Side-chain choices for a minibinder against phosphoglycerate mutase

A surface that mixes charged groups with aromatic rings and methionines poses a chemical problem: a binder must cover the nonpolar parts while compensating any polar group it takes out of water. Here that surface belongs to the 2,3-bisphosphoglycerate-dependent phosphoglycerate mutase of Alphaproteobacteria, and its partner is a helical minibinder of 71 residues.

Target sequence: MKRLCLMRHAKSDWNQPETEDSQRTLNGRGVKSAAFLAGFIVDKGWTPDHALCSTAVRARSTIKPLAETLQDRCAIEYRDDLYMAMPGTLLDAVHRLDDTNETVLIVAHNPGLEMLAVALADEGSKDMSARMADHYPTGALAVFQFDVDKWTDIKEGTGQVVFYGKPRELMKNS

Starting binder: GFLRILRKFIEYFYDDSKDETDEQFRKNAEKLAREHLREEAKKSGYTEEQFQEAILKLVDEHLREVEEAEQ

The predicted pose of the binder on its target:
């Protein structure tokens, strides 16, 4: 069984008109969301043993609280090819994961991340898939389980969506 | 298709950039869509002119939809 967590980077700051897009930072709400999500993932038992993170500053900043919590427990790859990646590129990255990794987190961007999440959902996850397709905001988290032994065997329509949550809703109820 | 991808890109970019003026949103959306979706547009058979027209049209459509929803 493989677990895949798909997290969209937290909310960024747009008051930086001369800053290149890849260098835009999180806003205050985004910083708070990132810290909350790090604790939330660990508390739910979805602690990743490996992570793939876009090199965009906003993605690096989103994973930073989790990285500080996990340290050596989770190796993090910061990948330029995940910056604004389309779903095919994201899925190729999943297929290349080491099969000794059991729970992997991806921190990346829309629309590619949302499109991948919707594409992976199985028939039993139609309600969750509809929620993801309707809205996948900054800081949203989808957690998938696949009944496979190898990451290369992950295919569209084969993932059970065991969780989908939005930071505003999760933080409101905590 | 490609127009669905472009529409989703614009919608998510708007959601991220709500504090900007409509004029700034149009400029940034055009710049970022051209930077990140040019390869996808080419694969889908769009000329640069067709791609540019699609961006402007979908940006305008999204701004109208947002305005109507806020009534």
């Amino acid at each position: 069984m493989k677990r895949l967590c798909l997290m969209r980077h937290a909310k960024s700051d747009w008051n930086q008109p001369e800053t290149e897009d890849s260098q835009r930072t999180l806003n205050g709400r985004g910083v708070k969301s990132a810290a909350f999500l790090a604790g939330f993932i660990v508390d739910k038992g979805w602690t990743p043993d490996h992570a793939l993170c876009s090199t965009a500053v906003r993605a690096r900043s989103t994973i930073k609280p989790l990285a500080e919590t996990l340290q050596d427990r989770c190796a993090i790859e910061y990948r330029d090819d995940l910056y604004m990646a389309m779903p095919g590129t994201l899925l190729d990255a999943v297929h290349r994961l080491d099969d000794t990794n059991e729970t992997v987190l991806i921190v990346a961007h829309n629309p590619g991340l949302e499109m991948l999440a919707v594409a992976l959902a199985d028939e039993g996850s139609k309600d969750m898939s509809a929620r993801m397709a309707d809205h996948y905001p900054t800081g949203a988290l989808a957690v998938f389980q696949f009944d496979v032994d190898k990451w290369t065997d992950i295919k569209e329509g084969t993932g059970q969506v065991v969780f989908y949550g939005k930071p505003r809703e999760l933080m409101k109820n905590s | 298709g490609f127009l669905r991808i472009l529409r989703k890109f614009i919608e998510y970019f708007y959601d991220d950039s709500k504090d900007e003026t409509d004029e700034q949103f149009r400029k940034n959306a055009e710049k970022l869509a051209r930077e990140h979706l040019r390869e996808e547009a080419k694969k889908s058979g769009y000329t640069e002119e067709q791609f540019q027209e699609a961006i402007l049209k979908l940006v305008d459509e999204h701004l109208r939809e947002v305005e109507e929803a806020e009534q």

All structures and binding effects described here, however believable, are computed rather than measured. Each trial makes one or more replacements in the incumbent, the best design so far, and is judged against it.

1. Problem: Arg4Ile and His36Met are made together. Binder Arg4, in helix 1, has no steady target contact, while His36, in helix 2, rests against target Tyr83 and Met84. How does the pair fare? Solution: It is predicted to bind worse, and no reliable bound structure emerges. Losing the histidine ring beside Tyr83 may matter, but neither replacement can be blamed alone.

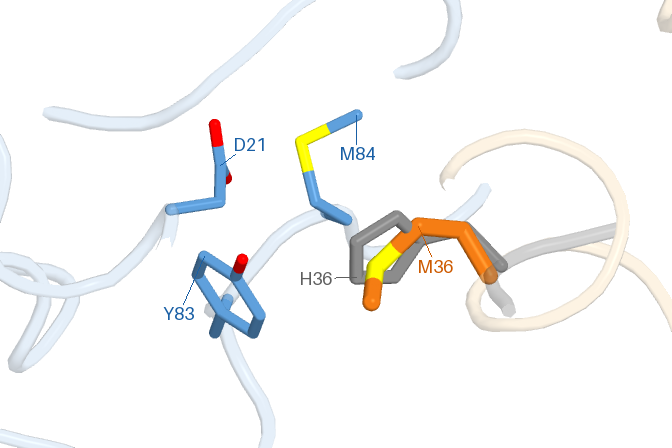
His36Met near target Asp21, Tyr83 and Met84, with the old side chain gray, the new one orange and target residues blue. Throughout, dashed lines are the polar contacts of just the one model drawn; the description keeps to bonds found in a majority of the models.

2. Problem: Lys8Tyr replaces a helix 1 lysine that lies against target Glu114 and forms a salt bridge with it. What does an aromatic ring do here? Solution: The variant underperforms in silico. Its placement is uncertain, but the loss of a positive charge opposite the glutamate is a likely cause.

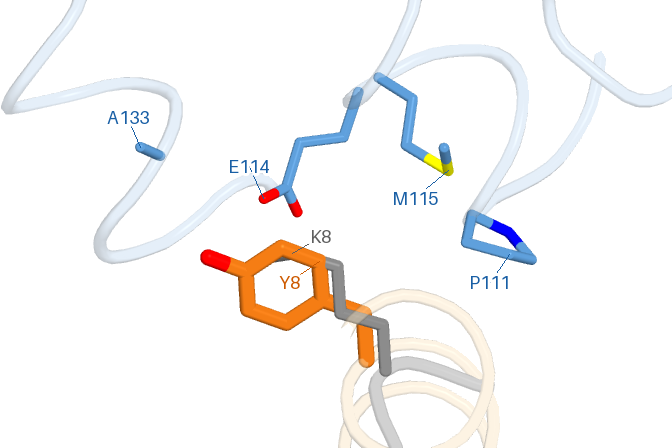
Lys8Tyr with target Pro111, Glu114, Met115 and Ala133.

3. Problem: Asp16Val alters a helix 1 aspartate that forms a salt bridge with target Arg8 and meets target Trp14 through packing and a backbone hydrogen bond. What follows? Solution: Predicted binding is worse, with no dependable pose. Valine cannot pair with arginine, and its branching suits helices poorly; either could contribute.

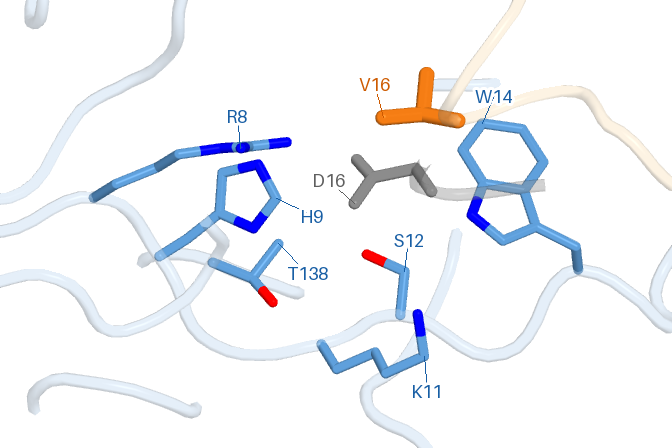
Asp16Val with target Arg8, His9, Lys11, Ser12, Trp14 and Thr138.

4. Problem: Asp16His puts a polar ring in place of the same aspartate, beside target Arg8 and Trp14. How does it compare? Solution: It underperforms the incumbent in silico, and its contacts are unresolved. Histidine can form hydrogen bonds, so the result suggests that polarity alone cannot stand in for a compact negative charge.

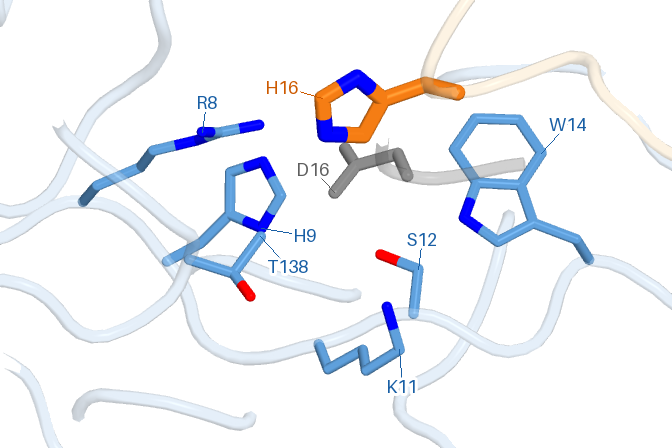
Asp16His with target Arg8, His9, Lys11, Ser12, Trp14 and Thr138.

5. Problem: Leu32Asn exchanges a helix 2 leucine, which touches target Asp21, for a small amide. What is the effect? Solution: The design is predicted to bind worse and cannot be placed with confidence. Although the target neighbor is charged, leucine may supply packing and helix stability that asparagine lacks.

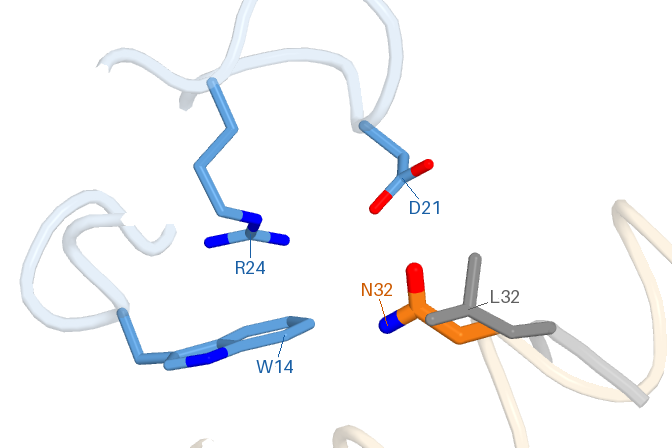
Leu32Asn with target Trp14, Asp21 and Arg24.

6. Problem: Tyr12Phe removes a hydroxyl from helix 1. The tyrosine sits against target Asn110, Glu114 and Tyr136, hydrogen bonding to Glu114 and the Tyr136 backbone. How does the bare ring do? Solution: It underperforms in silico, leaving no trustworthy pose. Since only the hydroxyl is removed, its hydrogen bonding probably helps seat the helix.

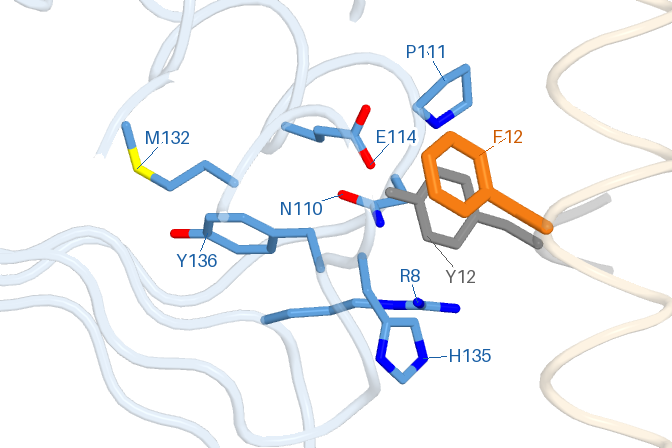
Tyr12Phe with target residues including Asn110, Glu114 and Tyr136.

7. Problem: His36Asp puts an acid where the binder's histidine meets target Tyr83 and Met84. What happens? Solution: Worse binding is predicted, and the bound arrangement is unclear. Together with trial 1, this is consistent with a ring suiting the patch; a carboxylate would also be costly to shield from water.

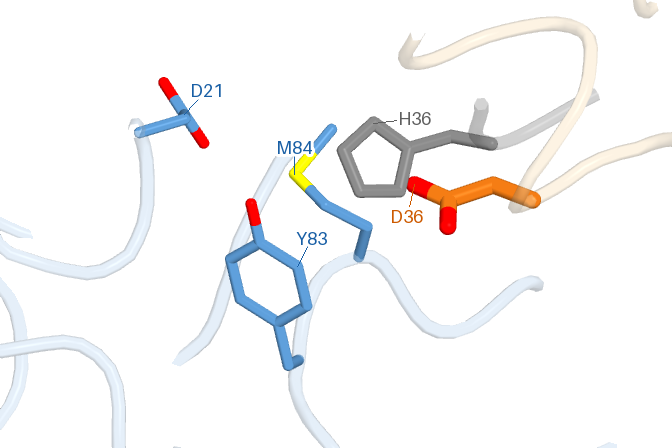
His36Asp with target Asp21, Tyr83 and Met84.

8. Problem: Tyr12Trp enlarges the binder ring that contacts target Asn110, Glu114 and Tyr136, while Ser17Thr adds a methyl group to a loop residue touching target Trp14. What is the combined result? Solution: The pair underperforms in silico, with no convincing pose. Tryptophan lacks the tyrosine hydroxyl, which fits trial 6, though its bulk or the threonine could also be responsible.

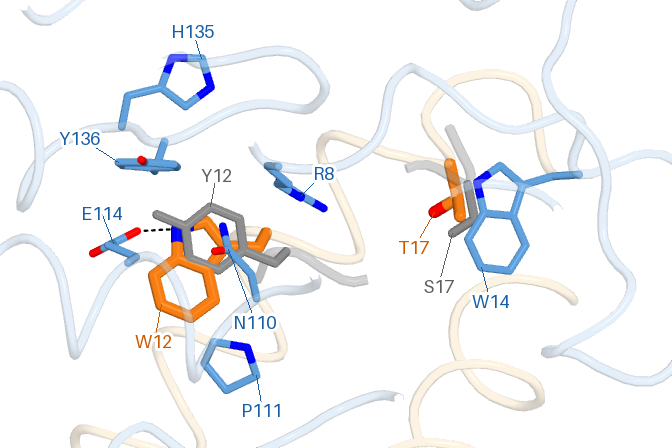
Tyr12Trp and Ser17Thr with target residues including Trp14, Asn110, Glu114 and Tyr136.

9. Problem: Ile5Thr changes a helix 1 residue lying against target Met86 and Met115. How does a smaller, more polar side chain fare? Solution: It is predicted to bind worse. Its contacts cannot be assigned, but threonine presumably offers the methionines too little nonpolar surface.

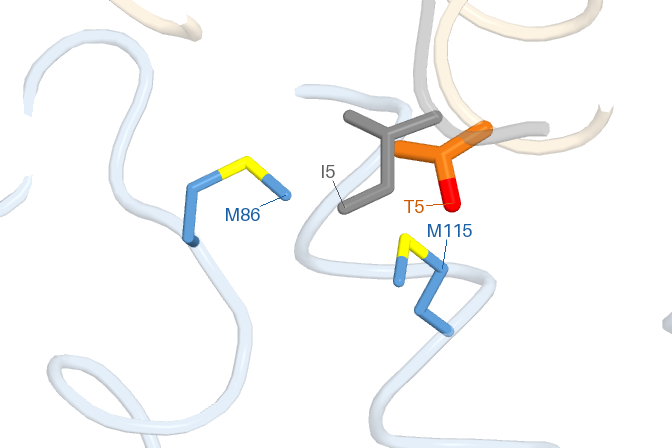
Ile5Thr with target Met86 and Met115.

10. Problem: Glu20Asp shortens a binder loop residue that leans on target Trp14, keeping its charge. What results? Solution: The variant underperforms in silico and has no well-defined pose. The shorter chain may bring less hydrocarbon within reach of the tryptophan ring.

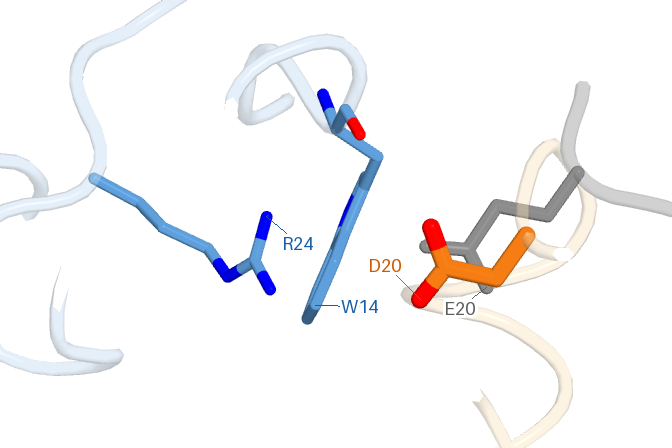
Binder Glu20Asp with target Trp14 and Arg24.

11. Problem: Asp16Gln substitutes a longer, neutral amide for the binder aspartate contacting target Arg8 and Trp14. How does it rank? Solution: It is predicted to bind worse, and its position on the target is uncertain. Valine, histidine and glutamine all remove the charge and alter the shape, suggesting a preference for a short acid.

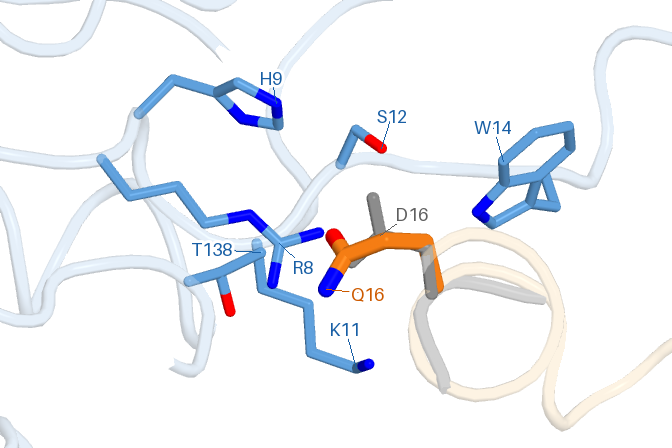
Asp16Gln, laid onto the earlier design's pose, with target Arg8, His9, Lys11, Ser12, Trp14 and Thr138.

12. Problem: Lys8Asn places a short amide where the binder's lysine pairs with target Glu114. What is the outcome? Solution: In silico it underperforms, with no reliable contacts to inspect. Like tyrosine, asparagine cannot make the salt bridge, which plausibly explains both results.

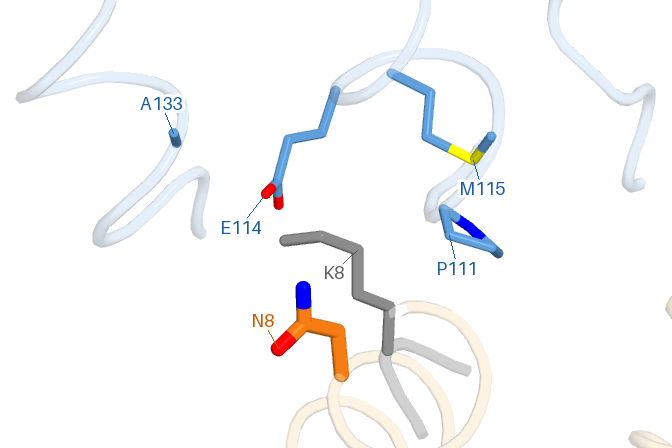
Lys8Asn with target Pro111, Glu114, Met115 and Ala133.

13. Problem: Glu11Phe in helix 1 and Asn28His in helix 2 replace binder residues that have no steady target contact. What do the rings do? Solution: The pair is predicted to bind far better and becomes the incumbent. Phe11 rests on target His135, while His28 only grazes target Trp14 and Pro17. Elsewhere, binder Lys8 reaches target Met115, and target Arg8 gains a backbone hydrogen bond with binder Tyr12 and a salt bridge with binder Asp15. Added ring packing may settle the interface, but neither replacement is tested alone.

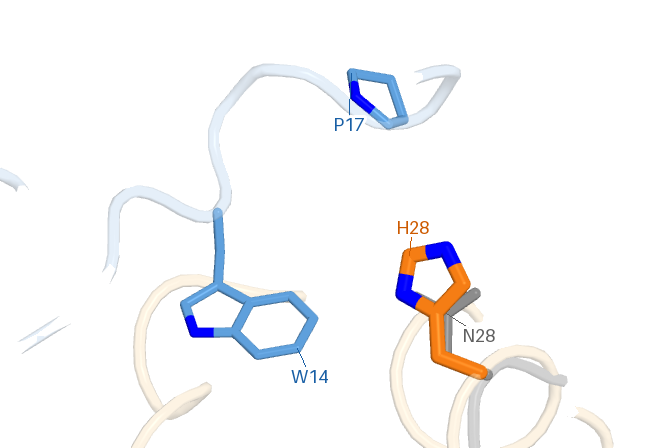
Asn28His with target Trp14 and Pro17.

14. Problem: Tyr12Glu and Asp15Arg both alter helix 1. Binder Tyr12 now contacts target Arg8, Asn110, Glu114 and Tyr136; Asp15 pairs with target Arg8 and hydrogen bonds to target His135 and, through its backbone, Lys11. How do the new charges fare? Solution: Far worse binding is predicted, with no credible pose. Repulsion from target Glu114 and Arg8, respectively, is plausible, as is lost ring packing, but the effects cannot be separated.

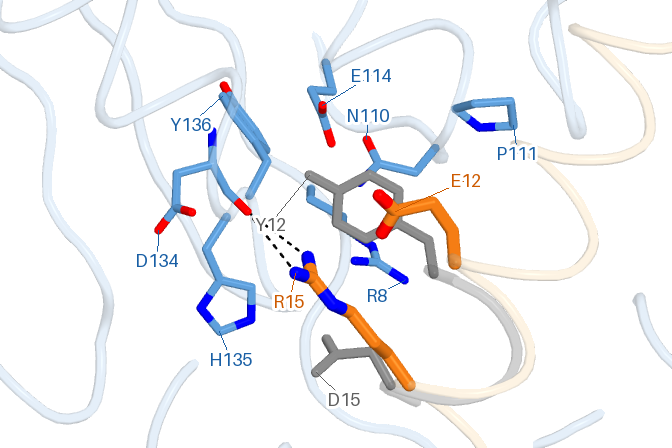
Tyr12Glu and Asp15Arg with target residues including Arg8, Glu114, His135 and Tyr136.

15. Problem: Asp16Tyr accompanies His36Leu. Binder Asp16 now hydrogen bonds with target Lys11, Ser12 and Trp14 and touches Thr138, while binder His36 lies against target Tyr83 and Met84. What follows? Solution: The variant underperforms by a wide margin in silico, and its contacts are undetermined. A bulky neutral ring may disrupt the aspartate's polar network, in keeping with earlier trials, although the leucine may share the blame.

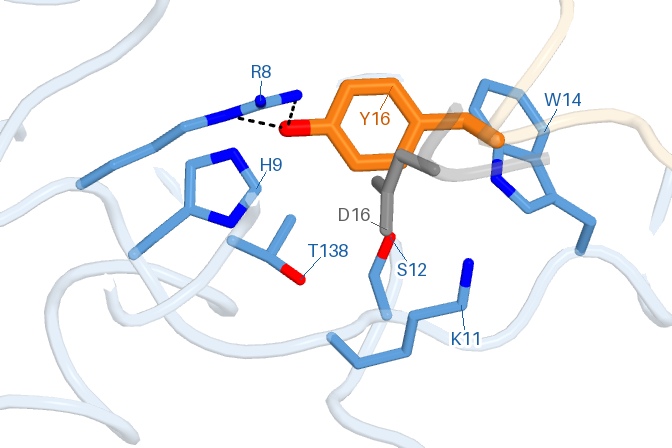
Asp16Tyr with target Arg8, His9, Lys11, Ser12, Trp14 and Thr138.

16. Problem: Asp19Glu adds a methylene group to a binder loop acid with no persistent target contact. What is its effect? Solution: It far outperforms the incumbent in silico and is carried forward. Glu19 forms a salt bridge with target Lys11 and lies against target Trp14, probably because of its longer reach. Target Lys11 also gains a salt bridge with binder Asp16, while losing its hydrogen bond to the binder Asp15 backbone. Binder His28 now hydrogen bonds to the target Pro17 backbone, and binder Lys8 touches target Pro111.

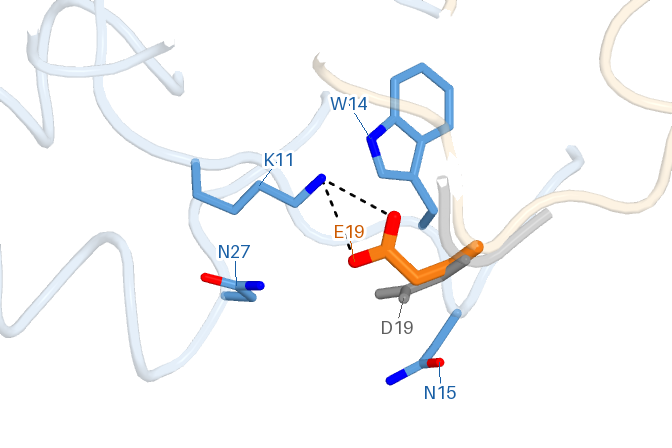
Asp19Glu with target Lys11, Trp14, Asn15 and Asn27.

17. Problem: Arg4Tyr puts a ring at a helix 1 position that makes no lasting target contact. How does it compare? Solution: Predicted binding is about the same, so the incumbent stays. Tyr4 finds no steady partner either, which likely explains the result. Binder Lys8 trades its contact with target Met115 for a hydrogen bond to the target Ala133 backbone.

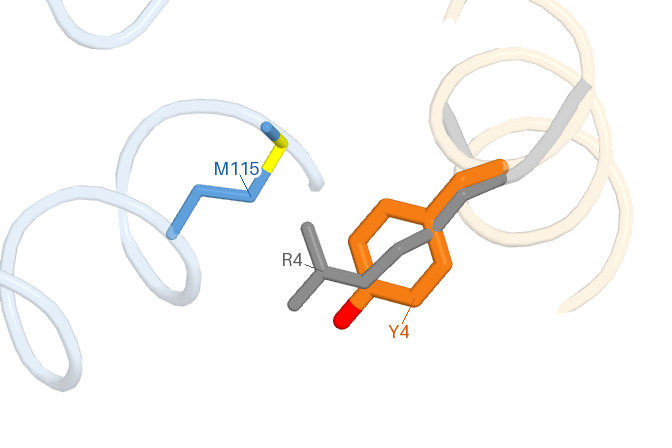
Arg4Tyr with target Met115.

18. Problem: Glu20Leu makes a binder loop residue that leans on target Trp14 nonpolar. What happens? Solution: The design is predicted to bind better and becomes the incumbent. Leu20 contacts both target Trp14 and Pro17, and binder His28 shifts its packing from Pro17 to Trp14. Binder Glu35 also comes near the like-charged target Glu20. Read with trial 10, the result suggests that this position rewards nonpolar reach more than charge.

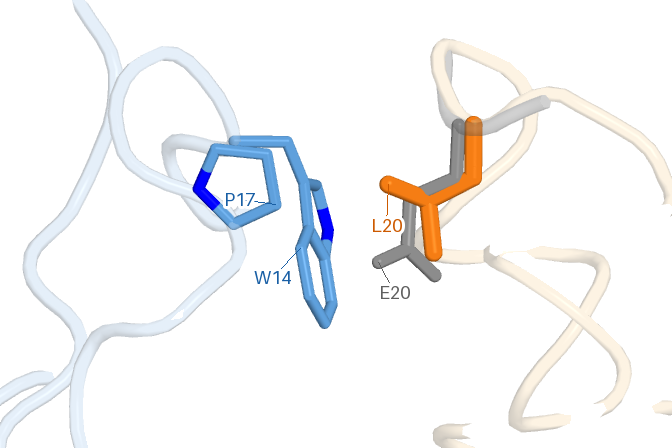
Binder Glu20Leu with target Trp14 and Pro17.

The best design overall comes from trial 18 and carries Glu11Phe, Asp19Glu, Glu20Leu and Asn28His. It is predicted to bind far better than the start, with a confidently modelled interface.

Final binder: GFLRILRKFIFYFYDDSKELTDEQFRKHAEKLAREHLREEAKKSGYTEEQFQEAILKLVDEHLREVEEAEQ

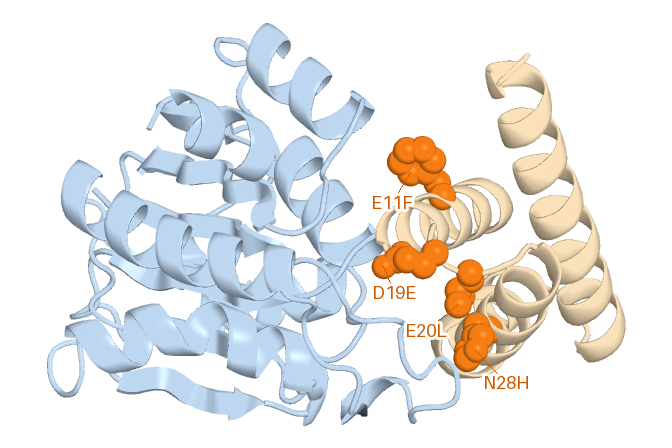
The whole final complex, with the target pale blue, the binder pale orange and side chains that differ from the start as orange spheres.

Along binder helix 1, the predictions favor a nonpolar side chain at position 5 for target Met115, a positive charge at 8 for target Glu114, tyrosine at 12 to hydrogen bond with the target Tyr136 backbone, and a short acid at 16 beside target Lys11 and Ser12. An aromatic ring at 11 against target His135 and an acid at 15 facing target Arg8 also appear suitable, though both are tested only in paired replacements.

In the binder loop, the predictions favor surrounding target Trp14, with an acid at 19 long enough to reach target Lys11 and a nonpolar side chain at 20 that also covers target Pro17. On helix 2 they favor leucine at 32 and histidine at 36, the latter against target Tyr83 and Met84; histidine at 28 is supported only alongside binder Phe11. The changes to avoid, by these predictions, are neutralizing or reversing paired charges, removing the hydroxyl of binder Tyr12, and making packing residues shorter or more polar.